Client: The target is the Toprim domain of recombination protein RecR from Bifidobacterium adolescentis: SVICVVEEPKDVMSIERTREYRGMYHVLGGVINPMANVQPSDLNIAKLIERLKDSEVKEVILALNPNVEGEATTSFLSQLLSQTDIKVTRLASGLP

The starting nanobody, numbered sequentially along its chain: EVQLQASGGGLVQAGGSLRLSCAASRSIEGIFGAGWYRQAPGKQRELVASIILEIRINYPDSVKGRFAISRDNAENTVYLQMNSLKPEDTAVYYCNTLLDVAGEFWGQGTQVTVSS

A model of the two together, with the target as the first chain:
């Protein structure tokens, strides 16, 4: 199965409106932002890792905003998940 | 700046064991993830063990059951216990960490040579 990672609950609605994604979502609750003192431990990443322990998930789609904070968060998650057997896809090339 | 020091490599006969250590040059907090990688001559670097937030541990099939990763947060050290070593395990082994400050840090490699 597939999990789509988003920043905020409202992003779920935006993706649902496309009617092109029918999988699960994970809401991070923010993005990494050194200027605002938001670190990875401040986000719902531990819960994401807990959900990924369930072997049913084979792909994670990173659907974060394409700004400095979103790219930093995408890079961190990509590096972290590269240490697993889970496929990581970025939404930058369009919807899955 | 955090520096990682990998140690414990050496020459060992097939079937033997080695324990690799990856120690930080200074106290670090917020280790989010840690991994061991290896690279043999002419090959790409590959992951051989990882531990994320002490929640998820991962090994590729080639080493599963033989290698074990662990960490000691009090000593800022990540370990790789390698058992039942085979000649194909011969490589330079590297460790890395992913810290809560959104940084990835790599250690210098340590050579592991397994004779047939």
């Amino acid at each position: 199965s597939v999990i789509c990672v988003v920043e905020e609950p409202k992003d779920v609605m935006s993706i649902e409106r496309t009617r092109e994604y029918r999988g699960m979502y994970h809401v991070l609750g923010g993005v990494i932002n050194p200027m605002a003192n938001v670190q990875p431990s401040d986000l719902n990443i531990a819960k994401l890792i807990e959900r990924l322990k369930d072997s049913e998930v084979k792909e994670v789609i990173l659907a974060l905003n394409p700004n400095v904070e979103g790219e930093a968060t995408t890079s961190f998650l990509s590096q972290l998940l590269s240490q697993t057997d889970i496929k990581v896809t970025r939404l930058a090339s369009g919807l899955p | 700046e955090v520096q990682l020091q990998a140690s414990g490599g050496g020459l060992v006969q097939a079937g033997g064991s080695l324990r690799l250590s990856c120690a930080a040059s200074r106290s670090i907090e917020g280790i989010f993830g840690a991994g061991w990688y290896r690279q043999a001559p002419g090959k790409q670097r590959e992951l051989v063990a990882s531990i994320i937030l002490e929640i998820r541990i991962n090994y590729p099939d080639s080493v599963k059951g033989r290698f074990a990763i662990s960490r000691d947060n009090a000593e800022n050290t990540v370990y790789l216990q390698m058992n039942s070593l085979k000649p194909e395990d011969t490589a330079v082994y590297y460790c890395n960490t992913l810290l809560d400050v959104a940084g990835e840090f790599w250690g210098q490699g340590t050579q592991v040579t397994v004779s047939s």

Consultant: All structures here, and all verdicts on whether binding rises, falls or holds, are computed rather than measured.

Client: Is V101T predicted to improve on the starting design?

Consultant: Yes, plainly, and it becomes the working design. In CDR3, Val101 makes no steady contact, while threonine grazes target Gln39. Framework Tyr37 also gains a hydrogen bond to target Gln83, so the benefit may be indirect.

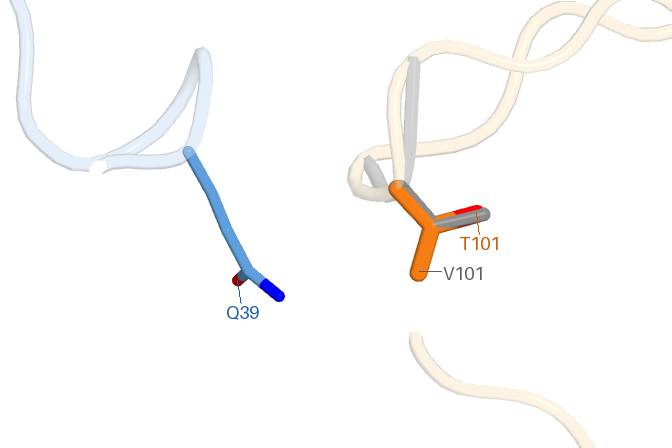
V101T beside target Gln39, with the old side chain gray, the new one orange and target residues blue. In every panel, a dashed line is a polar contact in that particular model; the text goes by what most predictions agree on, which may be fewer bonds.

Client: Is binding diminished with F32L and I55G?

Consultant: Yes, greatly, the prediction says, and no reliable pose emerges. Phe32 in CDR1 normally rests on target Pro40, Ile45, Phe76 and Leu80, and Ile55 in CDR2 on target Ile49, Glu50 and Lys53. Both swaps remove nonpolar surface, and either could be responsible.

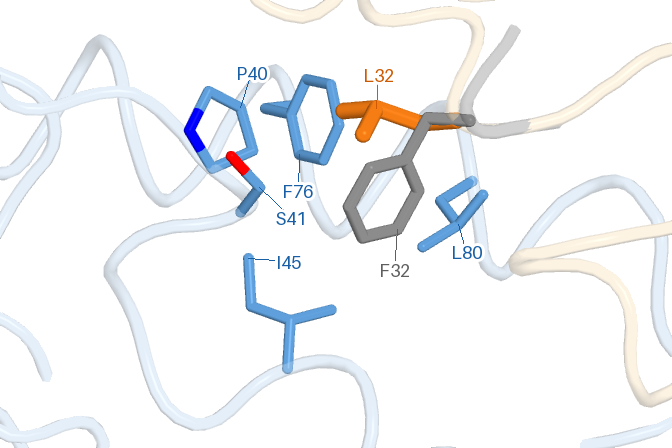
F32L laid onto the earlier design's pose, with target Pro40, Ile45, Phe76 and Leu80.

Client: Suppose G33S and G103E were introduced. What would happen?

Consultant: Binding would likely improve greatly, so both join the working design. In CDR1, Gly33 only brushes target Leu80 and Gln83, whereas serine hydrogen-bonds to Gln83. Binder position 103 has no steady contact either way. Serine is the likelier contributor, though the swaps are not separated.

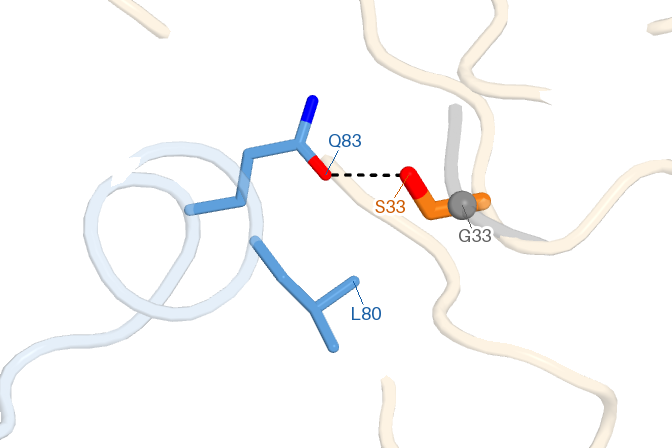
G33S with target Leu80 and Gln83.

Client: My colleague thinks F32Y with S33T binds more poorly. Is that true?

Consultant: The predictions agree, by a large margin. Tyr32 keeps phenylalanine's packing partners, but Thr33 loses the hydrogen bond to target Gln83, as does the binder's Asn96. Disturbance around that glutamine may explain the drop.

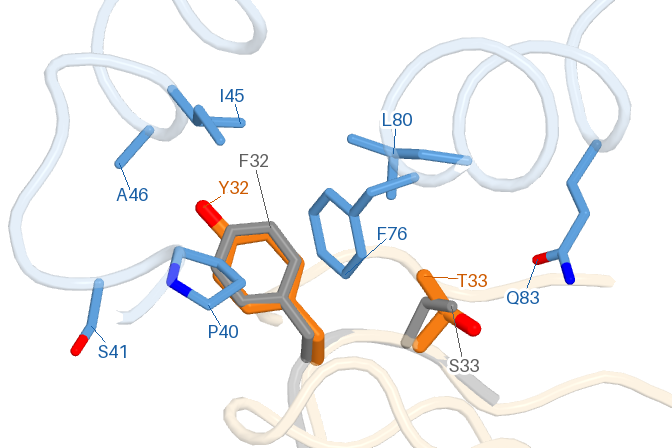
F32Y and S33T with target Pro40, Ile45, Phe76, Leu80 and Gln83.

Client: Might I55N be expected to bind more poorly?

Consultant: Yes, far poorer binding is expected. Ile55 lies against target Ala46, Ile49, Glu50 and Lys53, and its backbone hydrogen-bonds to that lysine. Asparagine merely skims Lys53. A polar amide seems a poor cover for this helix face, where even charged residues offer nonpolar stems.

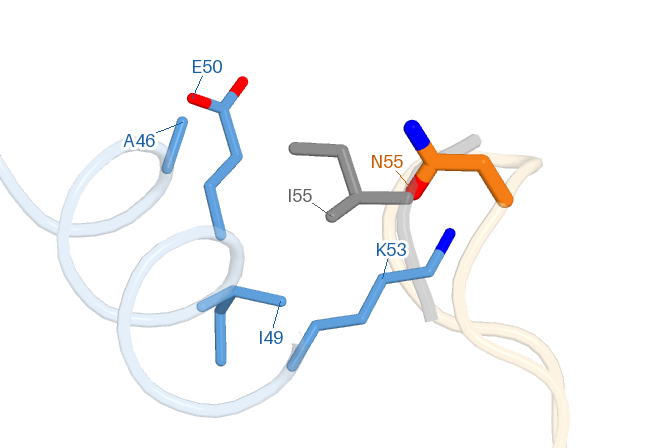
I55N with target Ala46, Ile49, Glu50 and Lys53.

Client: Is S33T alone predicted to improve on the working design?

Consultant: No, it is a large step backward. Thr33 keeps the hydrogen bond to target Gln83 and adds packing on Leu80, while binder Arg56 leaves target Thr84. These contacts hardly explain such a loss; perhaps the extra methyl crowds a tight site.

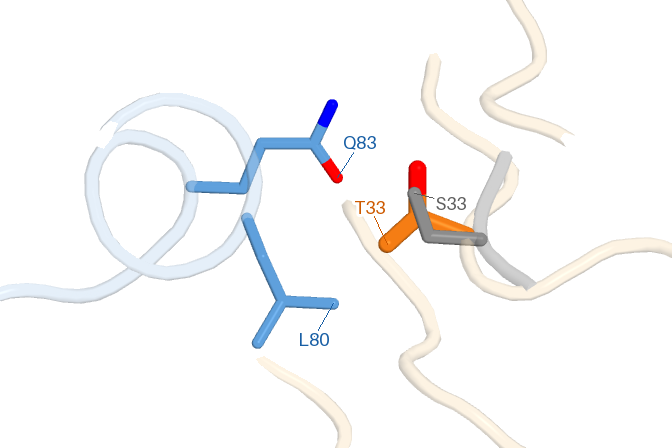
S33T with target Leu80 and Gln83.

Client: Is binding diminished with F32S, L99A, D100G and T101D?

Consultant: Yes, sharply, in the model. Of phenylalanine's partners, Ser32 retains only target Phe76. Gly100 gives up aspartate's hydrogen bonds to the side chain and backbone of target Ser41. Binder positions 99 and 101 had little contact to lose, so the other swaps are the stronger suspects.

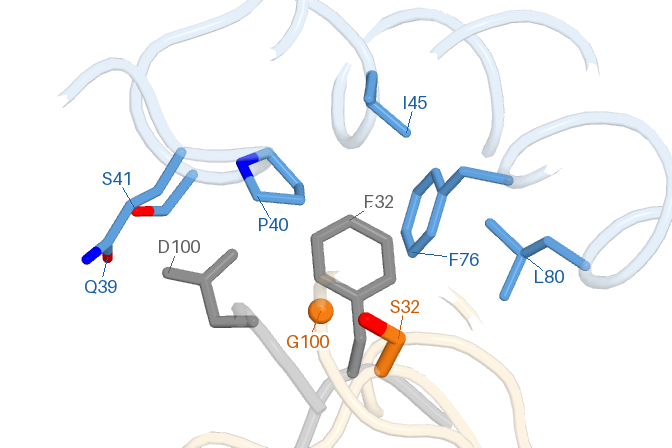
F32S and D100G with target Gln39, Pro40, Ser41, Ile45, Phe76 and Leu80.

Client: What would S50L do to binding?

Consultant: It would probably weaken it severely, and the model finds no convincing pose. Ser50 in CDR2 sits against target Gln83 and hydrogen-bonds to its backbone. Leucine lacks the hydroxyl and may be too bulky there.

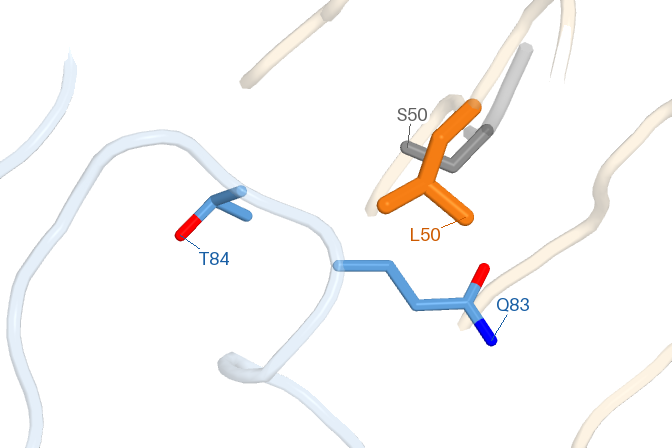
S50L with target Gln83 and Thr84.

Client: Is my colleague right that S50F, R56I, L98I and T101V together bind more poorly?

Consultant: Yes, much more poorly, as predicted. Phe50 touches target Gln83 and Thr84, but binder positions 33, 50 and 96 all lose their hydrogen bonds to Gln83. Ile56 drops arginine's salt bridge to target Asp85, Ile98 loses target Leu80, and Val101 still grazes target Gln39. No single swap can take the blame.

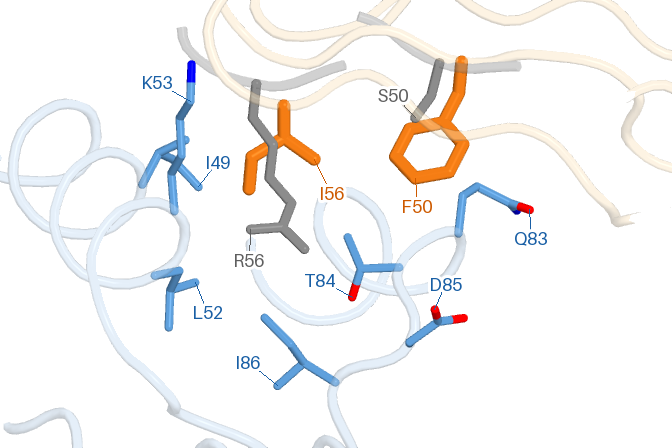
R56I and S50F with target Ile49, Lys53, Gln83, Thr84 and Asp85.

Client: Might G30D, A34L, R56L and N58R bind more poorly?

Consultant: Yes, plainly poorer binding is expected. In CDR2, Leu56 packs against target Ile49 and Lys53, while Arg58 takes over the salt bridge to target Asp85. Asp30 makes no steady contact and Leu34 only brushes target Gln83, yet binder Tyr37 and Asn96 lose their hydrogen bonds to it, which may be the cost.

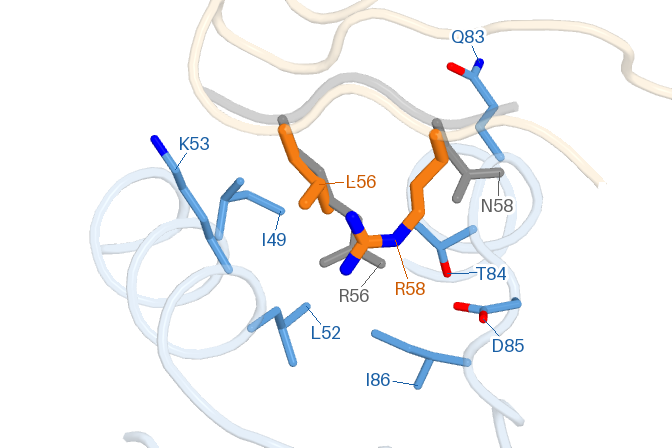
R56L and N58R with target Ile49, Lys53, Thr84 and Asp85.

Client: Are F32Y, I57T, N58F and E104L a predicted improvement?

Consultant: Yes, a clear one, and all enter the working design. Tyr32 preserves the aromatic packing and adds a hydrogen bond to target Ala46's backbone. Phe58 covers target Thr84 and Asp85, where asparagine reached only Thr84. Leu104 trades a hydrogen bond to target Gln79 for packing, and Thr57 makes no steady contact. The credit cannot be divided, but the earlier F32Y/S33T loss now looks attributable to threonine.

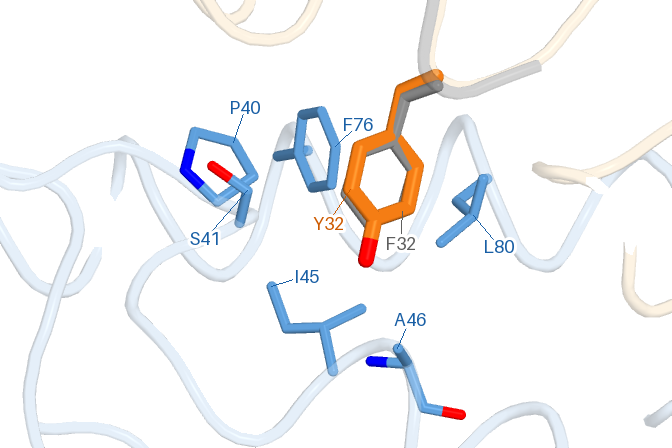
F32Y with target Pro40, Ile45, Ala46, Phe76 and Leu80.

Client: Is binding diminished with F58Y?

Consultant: No, it is predicted to be about the same. Either ring lies against target Thr84 and Asp85, and the hydroxyl finds no new partner. The working design keeps Phe58.

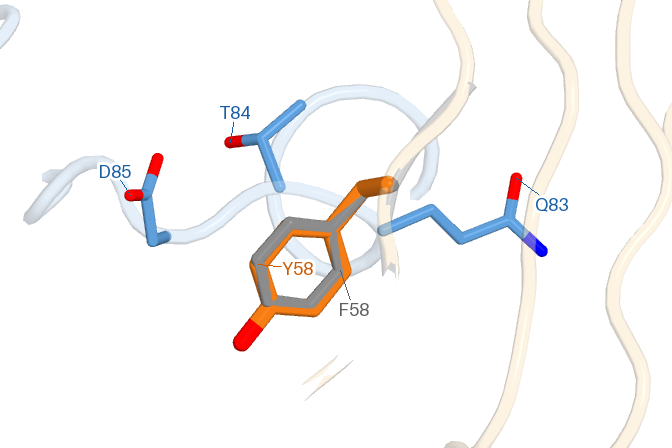
F58Y with target Gln83, Thr84 and Asp85.

Client: Suppose we introduced R56S, F58K, T101A and L104M?

Consultant: Binding would probably weaken greatly. Ser56 and Lys58 both abandon target Thr84 and Asp85, and binder Tyr32 loses target Ile45, Ala46 and Leu80. Ala101 makes only faint contacts, while Met104 gains a backbone hydrogen bond to target Gln79. The binder seems to shift, giving up more than it gains.

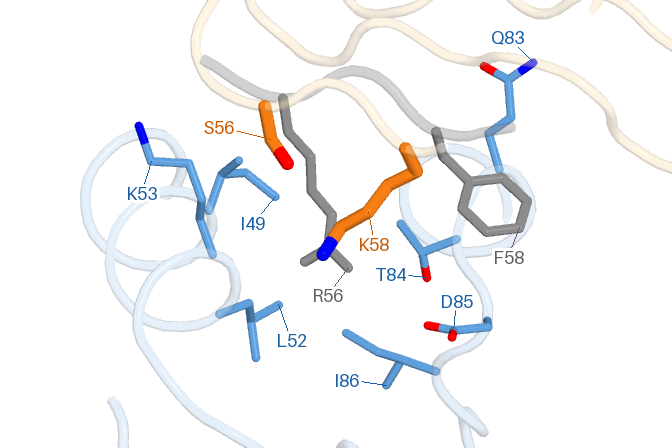
R56S and F58K with target Ile49, Lys53, Gln83, Thr84 and Asp85.

Client: My colleague expects L53I with L98I to bind more poorly. Do you agree?

Consultant: Yes, the predicted loss is large. Ile53 still meets target Ala46, but Ile98 in CDR3 keeps only target Phe76 and Gln79, again missing Leu80. Branching nearer the backbone may spoil the fit, although neither swap is isolated.

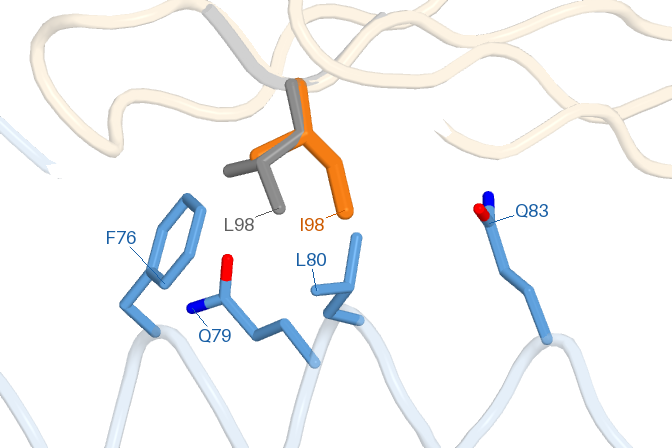
L98I with target Phe76, Gln79, Leu80 and Gln83.

Client: Might A102T be expected to bind more poorly?

Consultant: Yes, far more poorly. In CDR3, Ala102 lightly touches target Ile32 and Phe76. Thr102 gains a backbone hydrogen bond to target Gln79, but binder Tyr32 loses target Ile45, Ala46 and Leu80. The larger residue may tilt the binder away from that patch.

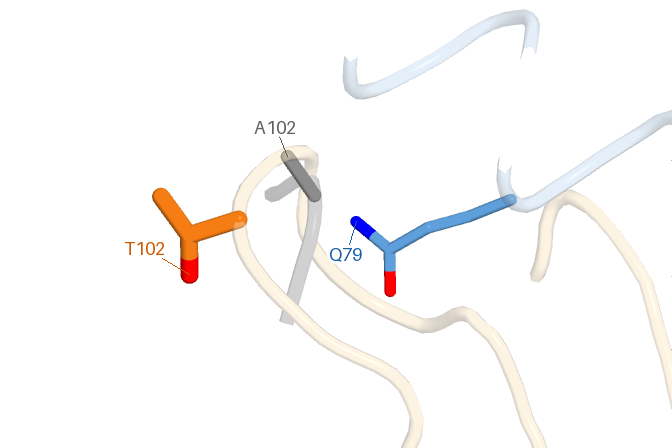
A102T beside target Gln79, with the old binder laid onto the new pose.

Client: Is R56L by itself predicted to be an improvement?

Consultant: No, it is roughly equal, so Arg56 stays. Leucine keeps target Ile49 and adds Lys53, while losing Thr84 and the Asp85 salt bridge. Binder Tyr32's hydrogen bond to target Ala46 also disappears. Neither polar link seems essential when the packing holds.

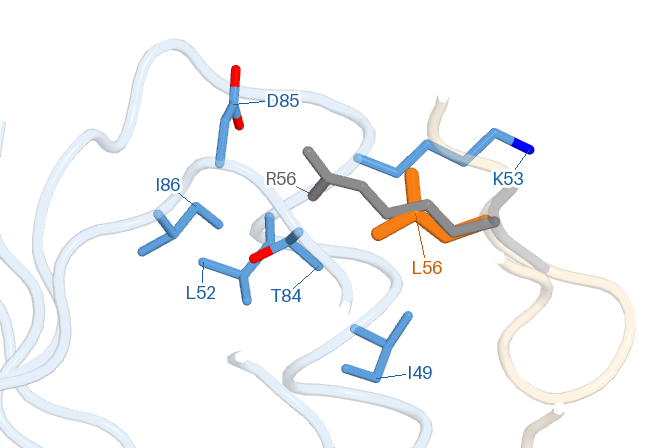
R56L with target Ile49, Lys53, Thr84 and Asp85.

Client: Is binding diminished by S33T in the present working design?

Consultant: Yes, the computed drop is again large. Threonine still bonds to target Gln83 and presses on Leu80. Binder Tyr32 loses its bond to target Ala46, but R56L tolerates that, so crowding remains the more plausible guess.

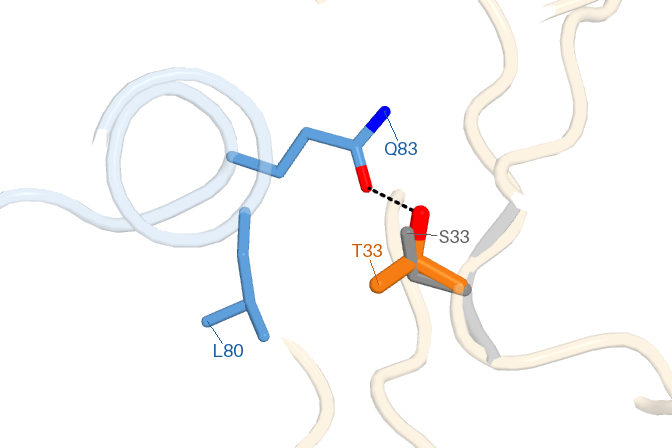
S33T in the Tyr32 design, with target Leu80 and Gln83.

Client: What would happen with Y32M, I52P, I55V and F58E?

Consultant: Binding would probably fall steeply. Met32 keeps only target Pro40 and Phe76, Pro52 loses target Leu80, and Val55 retains only target Lys53. Glu58 leaves target Thr84 and Asp85, possibly repelled by the aspartate. Nonpolar coverage shrinks in too many places to single one out.

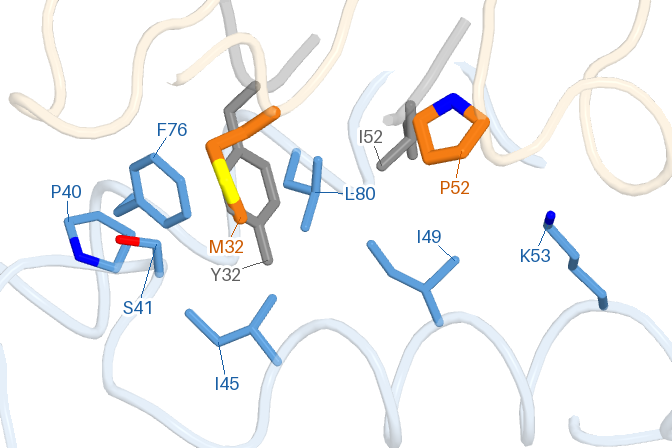
Y32M and I52P with target Pro40, Ile45, Ile49, Phe76 and Leu80.

Client: Is it true, as my colleague thinks, that S33D, R56K, F58S and L99F bind more poorly?

Consultant: The model says yes, far more poorly, and offers no trustworthy pose. Possible causes include a charge replacing Ser33 beside target Gln83 and the loss of Phe58's ring over target Thr84. Lys56 preserves the positive charge, and Leu99 had only grazed target Phe76.

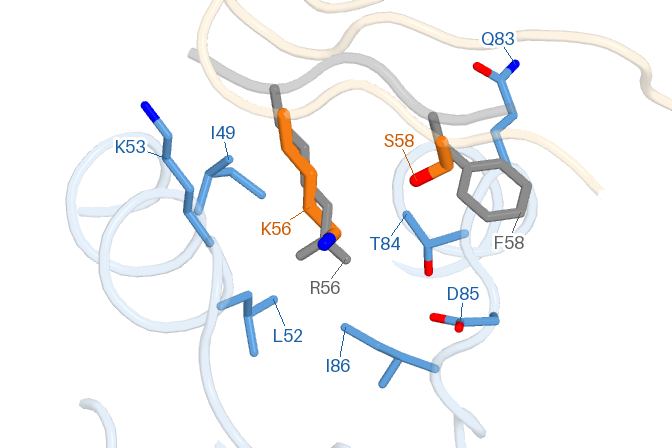
R56K and F58S with target Ile49, Lys53, Gln83, Thr84 and Asp85.

Client: Which design is best overall?

Consultant: The one carrying F32Y, G33S, I57T, N58F, V101T, G103E and E104L. It has a confidently modelled interface and is predicted to bind far better than the start: EVQLQASGGGLVQAGGSLRLSCAASRSIEGIYSAGWYRQAPGKQRELVASIILEIRTFYPDSVKGRFAISRDNAENTVYLQMNSLKPEDTAVYYCNTLLDTAELFWGQGTQVTVSS

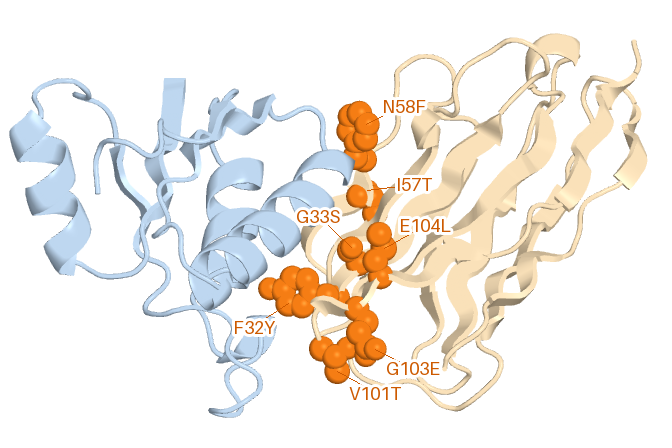
The final complex, target pale blue and binder pale orange, with side chains that differ from the start as orange spheres.

Client: What does this target want from a binder?

Consultant: The predictions favor nonpolar coverage of its helices. That means an aromatic ring at binder position 32 over target Pro40, Ile45, Phe76 and Leu80, with Ile52, Leu53 and Ile55 along the target's Ala46 and Ile49 face, and Leu98 reaching target Leu80.

They also favor hydrogen bonds around target Gln83, from binder Ser33, Tyr37, Ser50 and Asn96, with positions 33 and 50 kept small. At the edges, binder Asp100 bonds to target Ser41, phenylalanine or tyrosine at binder position 58 covers target Thr84 and Asp85, and binder position 56 accepts arginine or leucine.

The clearest swaps to avoid are S33T, S50L, I55N and A102T, each predicted to be very costly alone. Losing the ring at 32 and putting isoleucine at 98 also look unfavorable, though both appear only in combinations. A new hydrogen bond seems a poor trade if it disturbs the central packing.